# Designing a minibinder for a bacterial Fido domain-containing protein

Target sequence: MTDEFIRRVHQDMFGGIWDWAGKYRTGSTNIGIDWHQIPEQIAQIVGDFEFWNSPQSKMDAVEIAARLQNRLTRVHPFKNGNGRHARLITDIFFHSQGHKLPQWPQLQMLPRGDIIRNQYVLAMRKADMEDYRDLIKFIEQWL

Starting binder: MTEKEEVAYMLKVFRRIFRLLKENGLGKEGVEFIKALFERNFKGLGVDVEKVFKEILKDVKNEE

Predicted starting complex, target first:
Amino acid sequence: MTDEFIRRVHQDMFGGIWDWAGKYRTGSTNIGIDWHQIPEQIAQIVGDFEFWNSPQSKMDAVEIAARLQNRLTRVHPFKNGNGRHARLITDIFFHSQGHKLPQWPQLQMLPRGDIIRNQYVLAMRKADMEDYRDLIKFIEQWL
Amino acid sequence: MTEKEEVAYMLKVFRRIFRLLKENGLGKEGVEFIKALFERNFKGLGVDVEKVFKEILKDVKNEE
């Protein structure tokens, strides 16, 4: 997990659609942090991930995935595609651990008001406040 | 985009991701990973998953 890997995944996902794919935003969005902080905050996520995934932490793979997915979404490093990007990053992490993937439906295709989409959104809001329990449960119910 | 165009685009994305996996030492069982992604993304849409999976494998092998 590196800064380059995070940008490369977004480029690979969206390079055929957006000419800015793989580039961190340099402007404000409706959500996400101040864009001036993105490089430092991504570096912090990378460092935190290295610790979480170390033998010393003993953190479960599902908790690591939940934290990684939420932290990337909270930063909102790209102009668009951040949710799909964060979920693919954690899918790749699961693959690296020999873990099977959660088989949730495509959250972006679910209508507003859908129960599953609402569960995910509420779990992410709690994770924004450092309470990952519901997001972990959400991921686990689809394993 | 049409459904056919979306599938074609996602094939290109999954090919790129599979190459990225290989570059990072994650190519082992990478085909099963890509199949799981495809099944999750297109489940219930009537897409022939096995046909698309074969196209992904063909494209990846041609780049070796």
């Amino acid at each position: 997990m590196t800064d380059e890997f995070i940008r490369r995944v977004h480029q690979d996902m969206f390079g055929g659609i957006w000419d800015w794919a793989g580039k961190y935003r340099t402007g404000s969005t409706n959500i996400g942090i101040d864009w001036h902080q993105i490089p430092e905050q991504i570096a912090q996520i990378v460092g935190d991930f290295e610790f979480w995934n170390s033998p010393q932490s003993k953190m479960d793979a599902v908790e690591i995935a939940a934290r990684l997915q939420n932290r990337l979404t909270r930063v909102h490093p790209f102009k668009n595609g951040n949710g799909r990007h964060a979920r693919l990053i954690t899918d790749i992490f699961f693959h690296s651990q020999g873990h099977k993937l959660p088989q949730w439906p495509q959250l972006q295709m679910l209508p507003r008001g859908d129960i599953i989409r609402n569960q995910y959104v509420l779990a992410m809001r709690k994770a924004d406040m450092e309470d990952y329990r519901d997001l972990i449960k959400f991921i686990e119910q689809w394993l | 985009m049409t459904e056919k165009e979306e599938v074609a685009y996602m094939l290109k994305v999954f090919r790129r991701i599979f190459r990225l996996l290989k570059e990072n030492g994650l190519g082992k069982e990478g085909v099963e990973f890509i199949k799981a992604l495809f099944e999750r993304n297109f489940k219930g849409l009537g897409v022939d998953v096995e046909k698309v999976f074969k196209e992904i494998l063909k494209d990846v092998k041609n780049e070796e």

All structures and outcomes here are model-based predictions, and none has been tested experimentally.

## Variant 1

Is Lys12Met/Arg16Asn/Leu20Asn an improvement or a regression over the starting binder, our first template?

A large predicted regression, with no reliable binding pose. In the binder's first helix, Leu20 lies against target Phe5, Arg8 and Val9, Arg16 hydrogen-bonds to the backbone of target Asp12, and Lys12 has no lasting contact. Putting polar Asn20 on a largely nonpolar patch is a plausible cause.

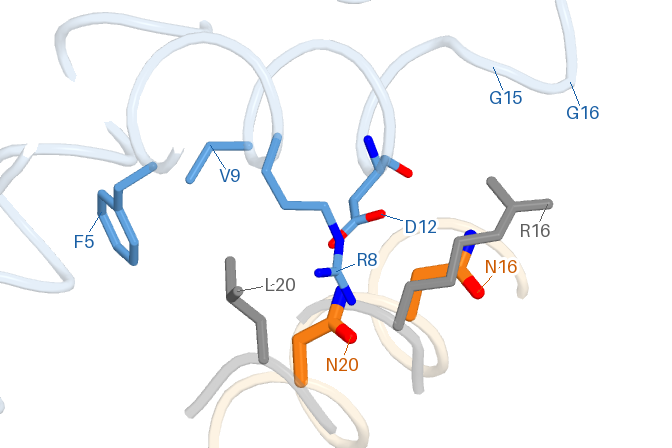
Leu20Asn and Arg16Asn laid onto the template's pose near target Phe5, Arg8, Val9 and Asp12, with old side chains gray, new ones orange and target residues blue. Each close-up shows one of several predicted models, with close polar atoms joined by dashes; the text follows the consensus of the predictions, so the two can differ.

## Variant 2

Is Leu20Phe/Glu29Asp/Lys43Ile bad news for binding?

Yes, predicted binding suffers badly, and the binder cannot be placed with confidence. Binder Glu29 only grazes target His95, and Lys43 sits in a loop without steady contact. Phenylalanine keeps position 20 nonpolar, but its ring may fit poorly where leucine meets the target.

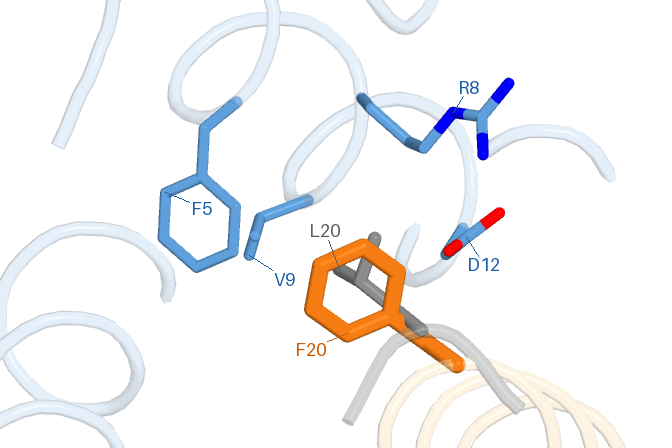
Leu20Phe beside target Phe5, Arg8, Val9 and Asp12.

## Variant 3

Does Phe33Leu/Phe42Leu strengthen the binder's hold?

No, the modelled hold is far weaker and the pose uncertain. In the binder's second helix, Phe33 covers target Asp91, Ile92, His95 and Leu101, whereas Phe42 merely brushes target Gln106. The smaller Leu33 probably leaves that broad surface underfilled.

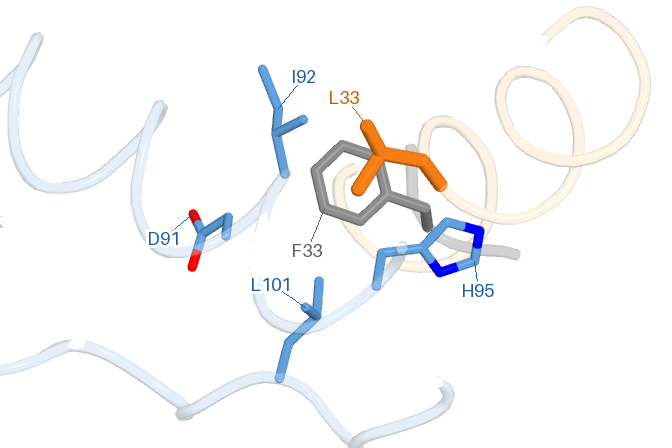
Phe33Leu with target Asp91, Ile92, His95 and Leu101.

## Variant 4

Is it correct to say that Leu20Asn/Lys28Ala/Asn62Arg outperforms the template?

No, it is predicted to underperform severely, without a dependable pose. Binder Lys28 hardly reaches target His95, and Asn62 has no steady contact. Suspicion again falls on the loss of Leu20's packing against target Phe5 and Val9.

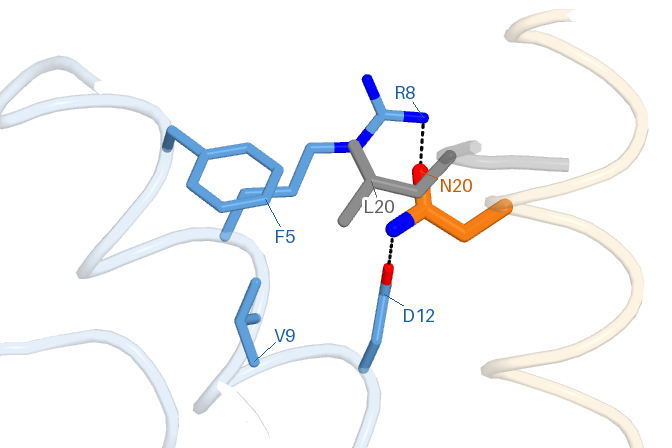
Leu20Asn near target Phe5, Arg8, Val9 and Asp12.

## Variant 5

If we make Tyr9Asp/Phe33Leu/Lys43Asn, do we lose affinity?

Yes, predicted affinity falls steeply, and no clear pose emerges. Binder Tyr9 hydrogen-bonds to the backbone of target Met13 and rests on target Gly16 and Ile17, which a short, charged aspartate is unlikely to reproduce. The Phe33 ring goes too, so either loss could be responsible.

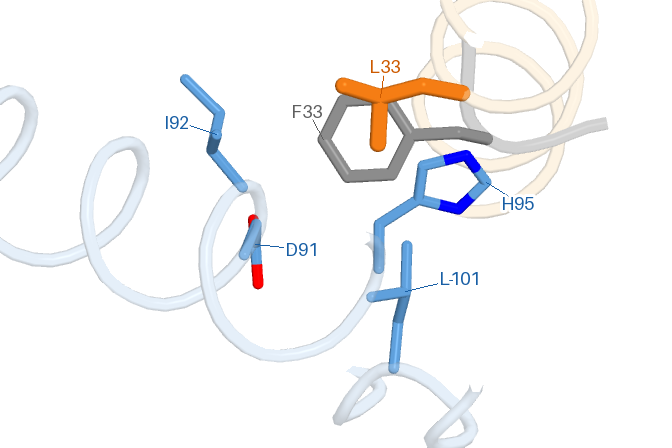
Phe33Leu among target Asp91, Ile92, His95 and Leu101.

## Variant 6

Is Val13Lys/Leu20Met a step forward or back?

A long step back in the prediction, which leaves the pose unresolved. Binder Val13 packs against target Met13, so lysine brings a charge into a nonpolar contact. That looks more disruptive than methionine replacing Leu20, though the two are not separated here.

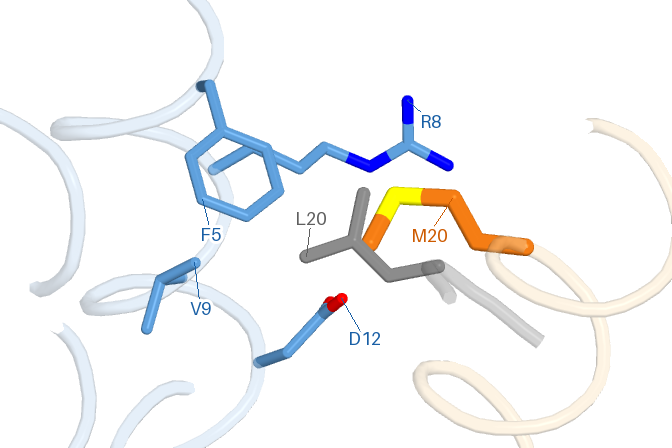
Leu20Met beside target Phe5, Arg8, Val9 and Asp12.

## Variant 7

Does Arg16Lys/Leu20Ala/Arg40Val spell trouble for binding?

Yes, computed binding drops sharply, with no trustworthy pose. Binder Arg40 forms a salt bridge with target Asp91 and a hydrogen bond to the backbone of target Pro102; valine's side chain can make neither. Ala20 also removes most of a packing side chain, and Lys16 may alter the contact with target Asp12.

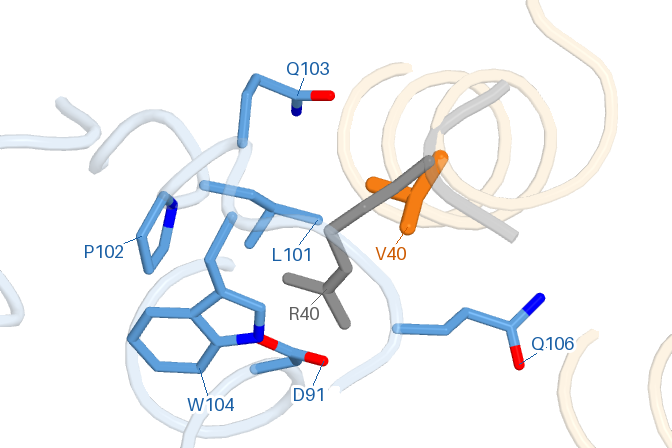
Arg40Val laid onto the template's pose near target Asp91, Leu101, Pro102 and Gln103.

## Variant 8

Does Leu21His/Leu26His tighten the binder's grip?

No, the predicted grip is much looser and the placement unreliable. Binder Leu21 contacts target Ile92 and His95, while the loop residue Leu26 rests on target Ser96 and hydrogen-bonds through its backbone to His95. More polar, rigid histidine rings may suit this packing poorly.

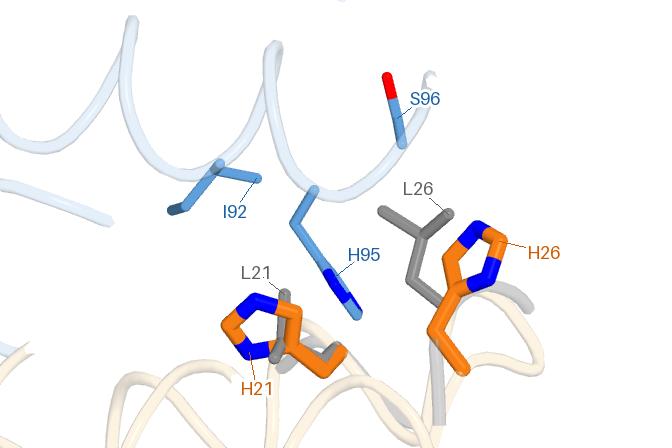
Leu21His and Leu26His laid onto the template's pose by target Ile92, His95 and Ser96.

## Variant 9

Would it be fair to say that Arg16Ala/Phe33Arg/Asn41His beats the template?

No, it is predicted to do far worse, with no convincing pose. Arg33 puts a flexible, charged chain where a ring lay on target Ile92 and Leu101, probably a costly exchange. Binder contacts from Arg16 to target Asp12 and from the Asn41 backbone to target Gln106 may suffer too.

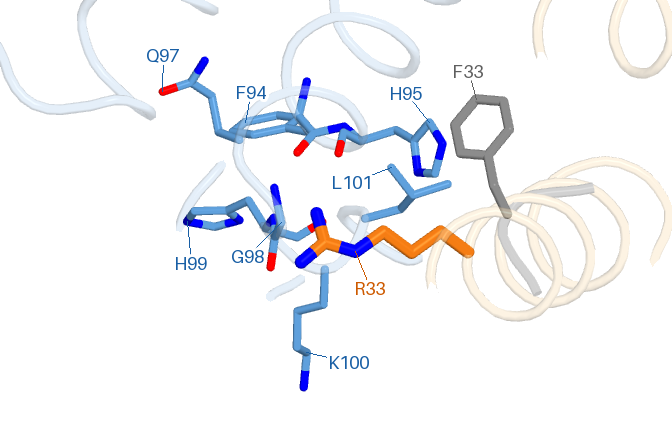
Phe33Arg laid onto the template's pose near target Phe94, His95 and Leu101.

## Variant 10

Does Leu26Pro/Glu29Ile/Lys43Met cost affinity?

Yes, expected affinity plunges, and the pose is in doubt. Proline restricts the backbone and lacks an amide hydrogen, so it may distort the binder loop that hydrogen-bonds to target His95. Binder Glu29 and Lys43 have little contact to lose.

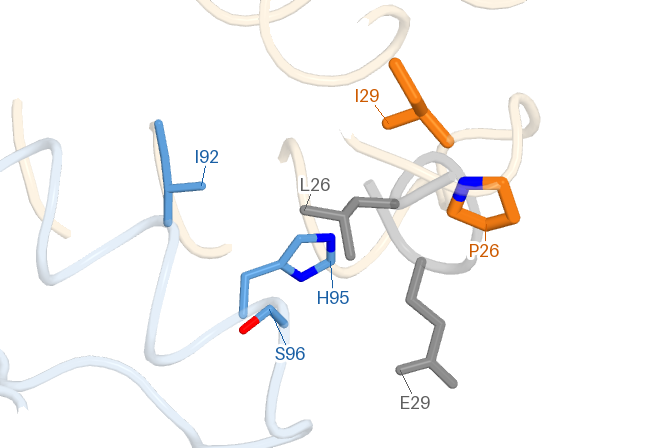
Leu26Pro and Glu29Ile laid onto the template's pose by target Ile92, His95 and Ser96.

## Variant 11

Is Ile17Ser/Ala36Lys/Asn41Ala an improvement or a regression?

A major predicted regression that leaves no credible pose. Small, polar serine probably cannot replace binder Ile17 against target Leu88. Lys36 may also crowd target Leu101, which alanine just reaches. Binder Asn41 bonds to target Gln106 through its backbone, something alanine could in principle retain.

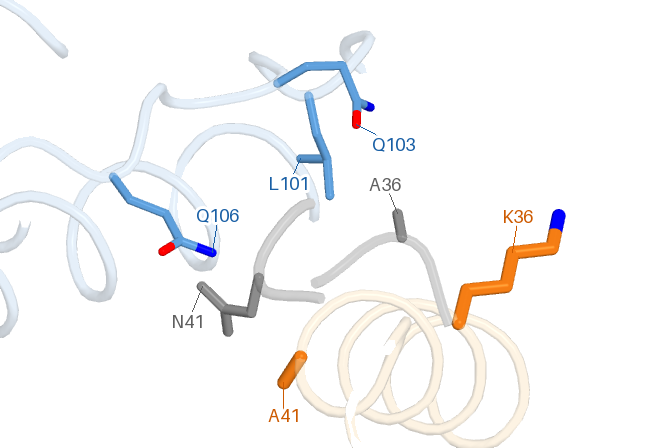
Asn41Ala and Ala36Lys near target Leu101, Gln103 and Gln106.

## Variant 12

Is Arg16Asn/Glu29Phe/Glu32Ser bad news for binding?

No, good news: predicted binding rises, and this becomes the template. Where Glu29 only grazed target His95, Phe29 lies across target Ile92, His95 and Ser96. Ser32 adds a hydrogen bond to His95 that Glu32 lacked, and Asn16 keeps arginine's contacts with target Asp12.

Nearby, binder Leu21 moves from target Ile92 and His95 to Phe5, which binder Asn24 leaves. Binder Ile17 gains target Val9, and the Phe33 backbone bonds to His95. Better coverage around His95 likely helps, although no substitution is isolated.

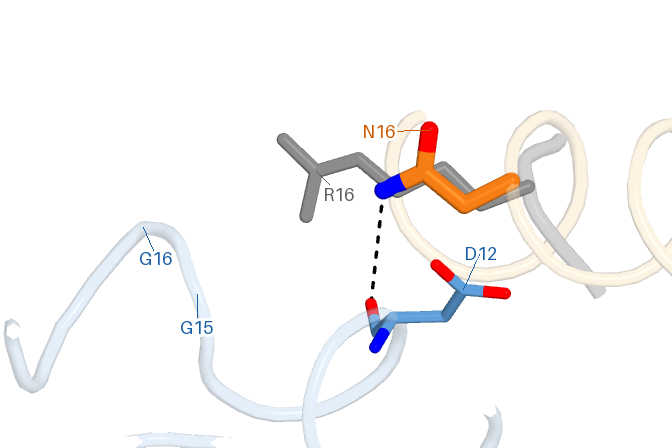
Arg16Asn beside target Asp12, Gly15 and Gly16.

## Variant 13

Does Leu37Val/Arg40Leu strengthen the hold on the target?

No, predicted binding weakens greatly, with no secure pose. Leu40 cannot supply arginine's salt bridge to target Asp91 or its hydrogen bond to the Pro102 backbone. The shorter Val37 may also fall short of target Leu88. The template is unchanged.

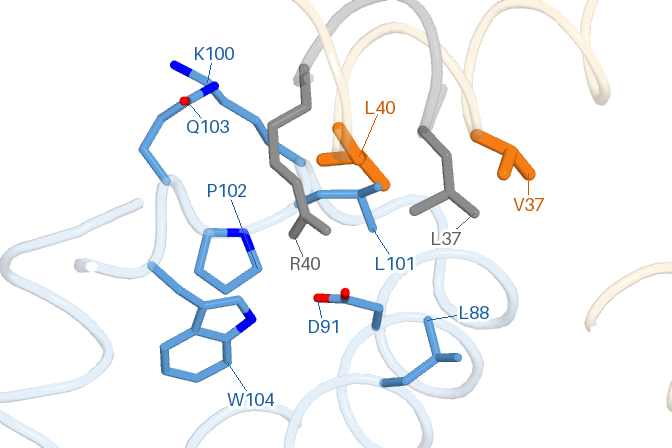
Arg40Leu and Leu37Val laid onto the template's pose near target Leu88, Asp91, Leu101 and Pro102.

## Variant 14

Is it correct that Met10Asn/Phe29Glu/Ala36Asp outperforms the template?

No, it underperforms in the prediction. Glu29 gives up the ring's packing on target Ile92, His95 and Ser96, and binder Ser32 loses its bond to His95. Asp36 scarcely meets target Leu101, on which alanine now packs, while position 10 has no steady contact either way. This supports a role for Phe29 without proving it.

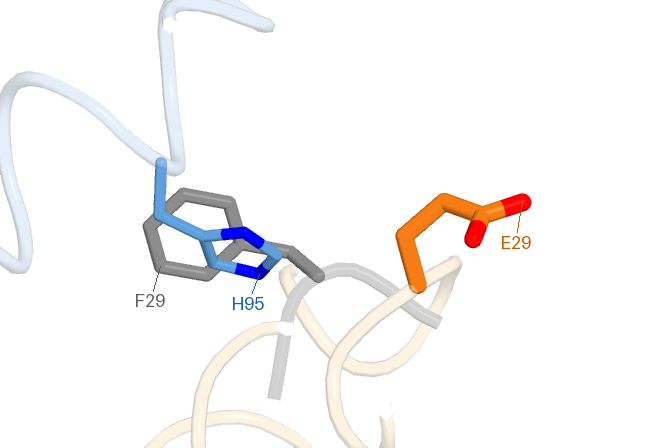
Phe29Glu by target His95, with the old binder laid onto the new pose.

## Variant 15

If we make Val7Ile/Phe42Leu/Phe53Val, do we lose affinity?

No, we gain predicted affinity, and this becomes the template. None of these binder positions, one in each helix, steadily touches the target before or after, so contacts do not explain the gain. Tolerance of Leu42 here does point toward Phe33Leu as the problem in variant 3.

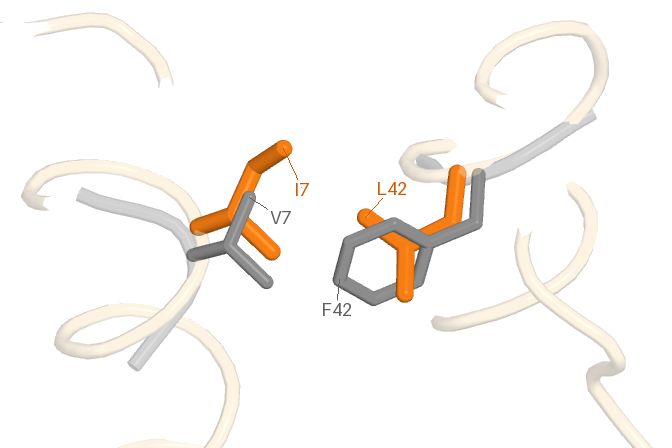
Val7Ile and Phe42Leu, with no target residue close enough to be drawn.

## Variant 16

Is Phe29Val/Phe33Asn/Leu37Val an advance or a setback?

A severe predicted setback, with the pose left undetermined. All three side chains shrink on the binder's second helix, and one turns polar. Their predecessors together cover target Leu88, Ile92, His95 and Leu101, so lost nonpolar packing is the likely reason.

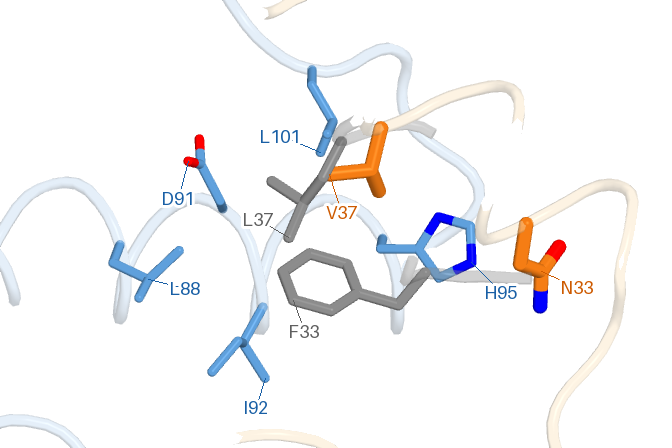
Phe33Asn and Leu37Val laid onto the template's pose near target Leu88, Asp91, Ile92, His95 and Leu101.

## Variant 17

Does Phe38Leu/Val52Ala hurt binding?

No, predicted binding improves greatly, and the variant becomes the template. Neither binder position has a lasting target contact, before or after. Smaller side chains might let the second and third helices settle together differently, but the contacts offer no explanation.

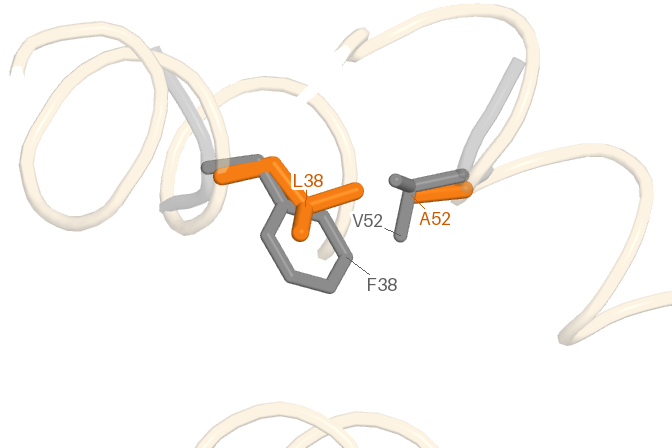
Phe38Leu and Val52Ala, with no target residue near enough to be shown.

## Variant 18

Does Val13Ile/Phe33Tyr give a firmer hold?

No, the modelled hold is far weaker, and the pose shifts. Tyr33 gains a hydrogen bond to target Asp91 but loses Ile92 and His95. Ile13 trades target Met13 for Phe14 and Ile17. Binder Lys12 and Asn16 find new contacts, but Tyr9 loses its bond to target Met13, and Leu20 leaves target Phe5. Either slightly larger side chain may have displaced the binder.

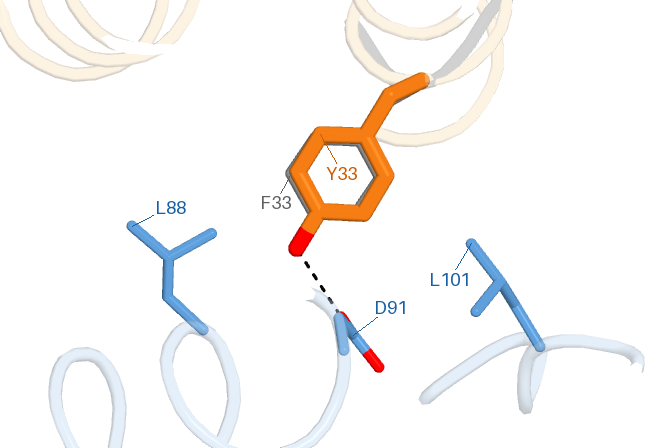
Phe33Tyr with target Leu88, Asp91 and Leu101, the old binder laid onto the new pose.

## Variant 19

Can we say that Leu20Met/Glu23Ser/Phe29Thr outperforms the template?

No, it is predicted to fall far short. Met20 keeps leucine's contacts, but Ser23 loses the salt bridge to target Arg8. Thr29 has only a backbone hydrogen bond to target His95 in place of the ring's packing. Binder Asn41 regains its bond to target Gln106, while Ile17, Leu21 and Arg40 each lose packing. Positions 23 and 29 are the likelier causes.

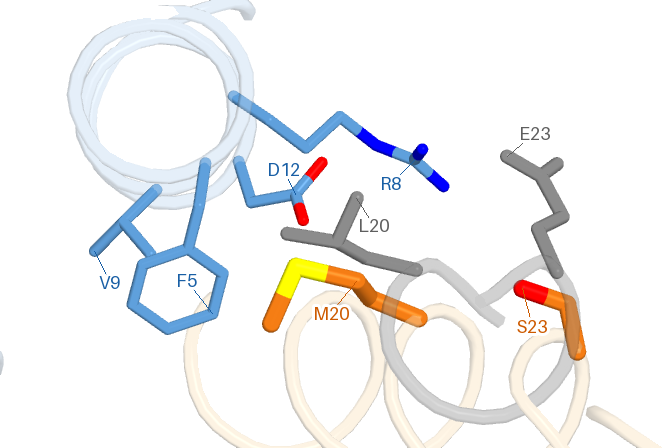
Leu20Met and Glu23Ser beside target Phe5, Arg8, Val9 and Asp12.

## The final design

Variant 17 is the best overall, with a confidently modelled interface and much better predicted binding than the start. It carries Val7Ile/Arg16Asn/Glu29Phe/Glu32Ser/Phe38Leu/Phe42Leu/Val52Ala/Phe53Val.

Final binder: MTEKEEIAYMLKVFRNIFRLLKENGLGKFGVSFIKALLERNLKGLGVDVEKAVKEILKDVKNEE

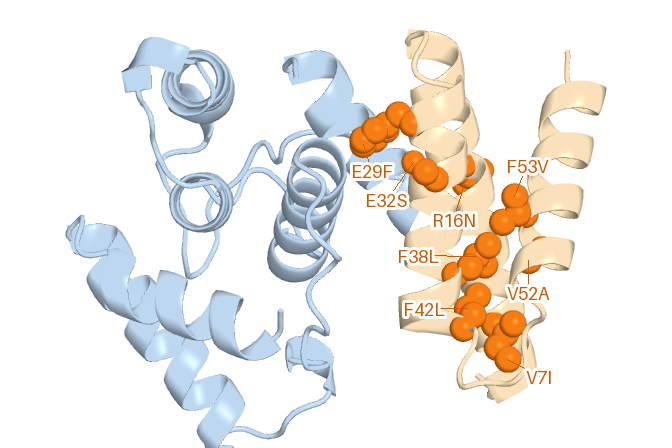
The final complex, with the target pale blue, the binder pale orange and side chains that differ from the start as orange spheres.

## What this target wants

The predictions favor aromatic and aliphatic packing from the binder's second helix. Phe29 and Phe33 cover target Ile92 and His95, Ala36 and Leu37 meet target Leu101, and Leu37 also reaches Leu88. Ser32 adds a hydrogen bond to His95.

On the first helix, they favor nonpolar Val13, Ile17, Leu20 and Leu21 against target Phe5, Val9, Met13 and Leu88, with Tyr9 and Asn16 hydrogen-bonding to the target backbone. Charge is favored where it has a partner: binder Glu23 with target Arg8, and binder Arg40 with target Asp91.

The predictions argue against shrinking the packing residues, making them polar or charged, removing the salt bridges, or putting proline at loop position 26. Every variant replacing Leu20 or Phe33 fares much worse, although substitutions always come in groups, so individual roles remain inferences. Smaller nonpolar residues at binder positions 38, 42, 52 and 53 accompany predicted gains without steadily touching the target.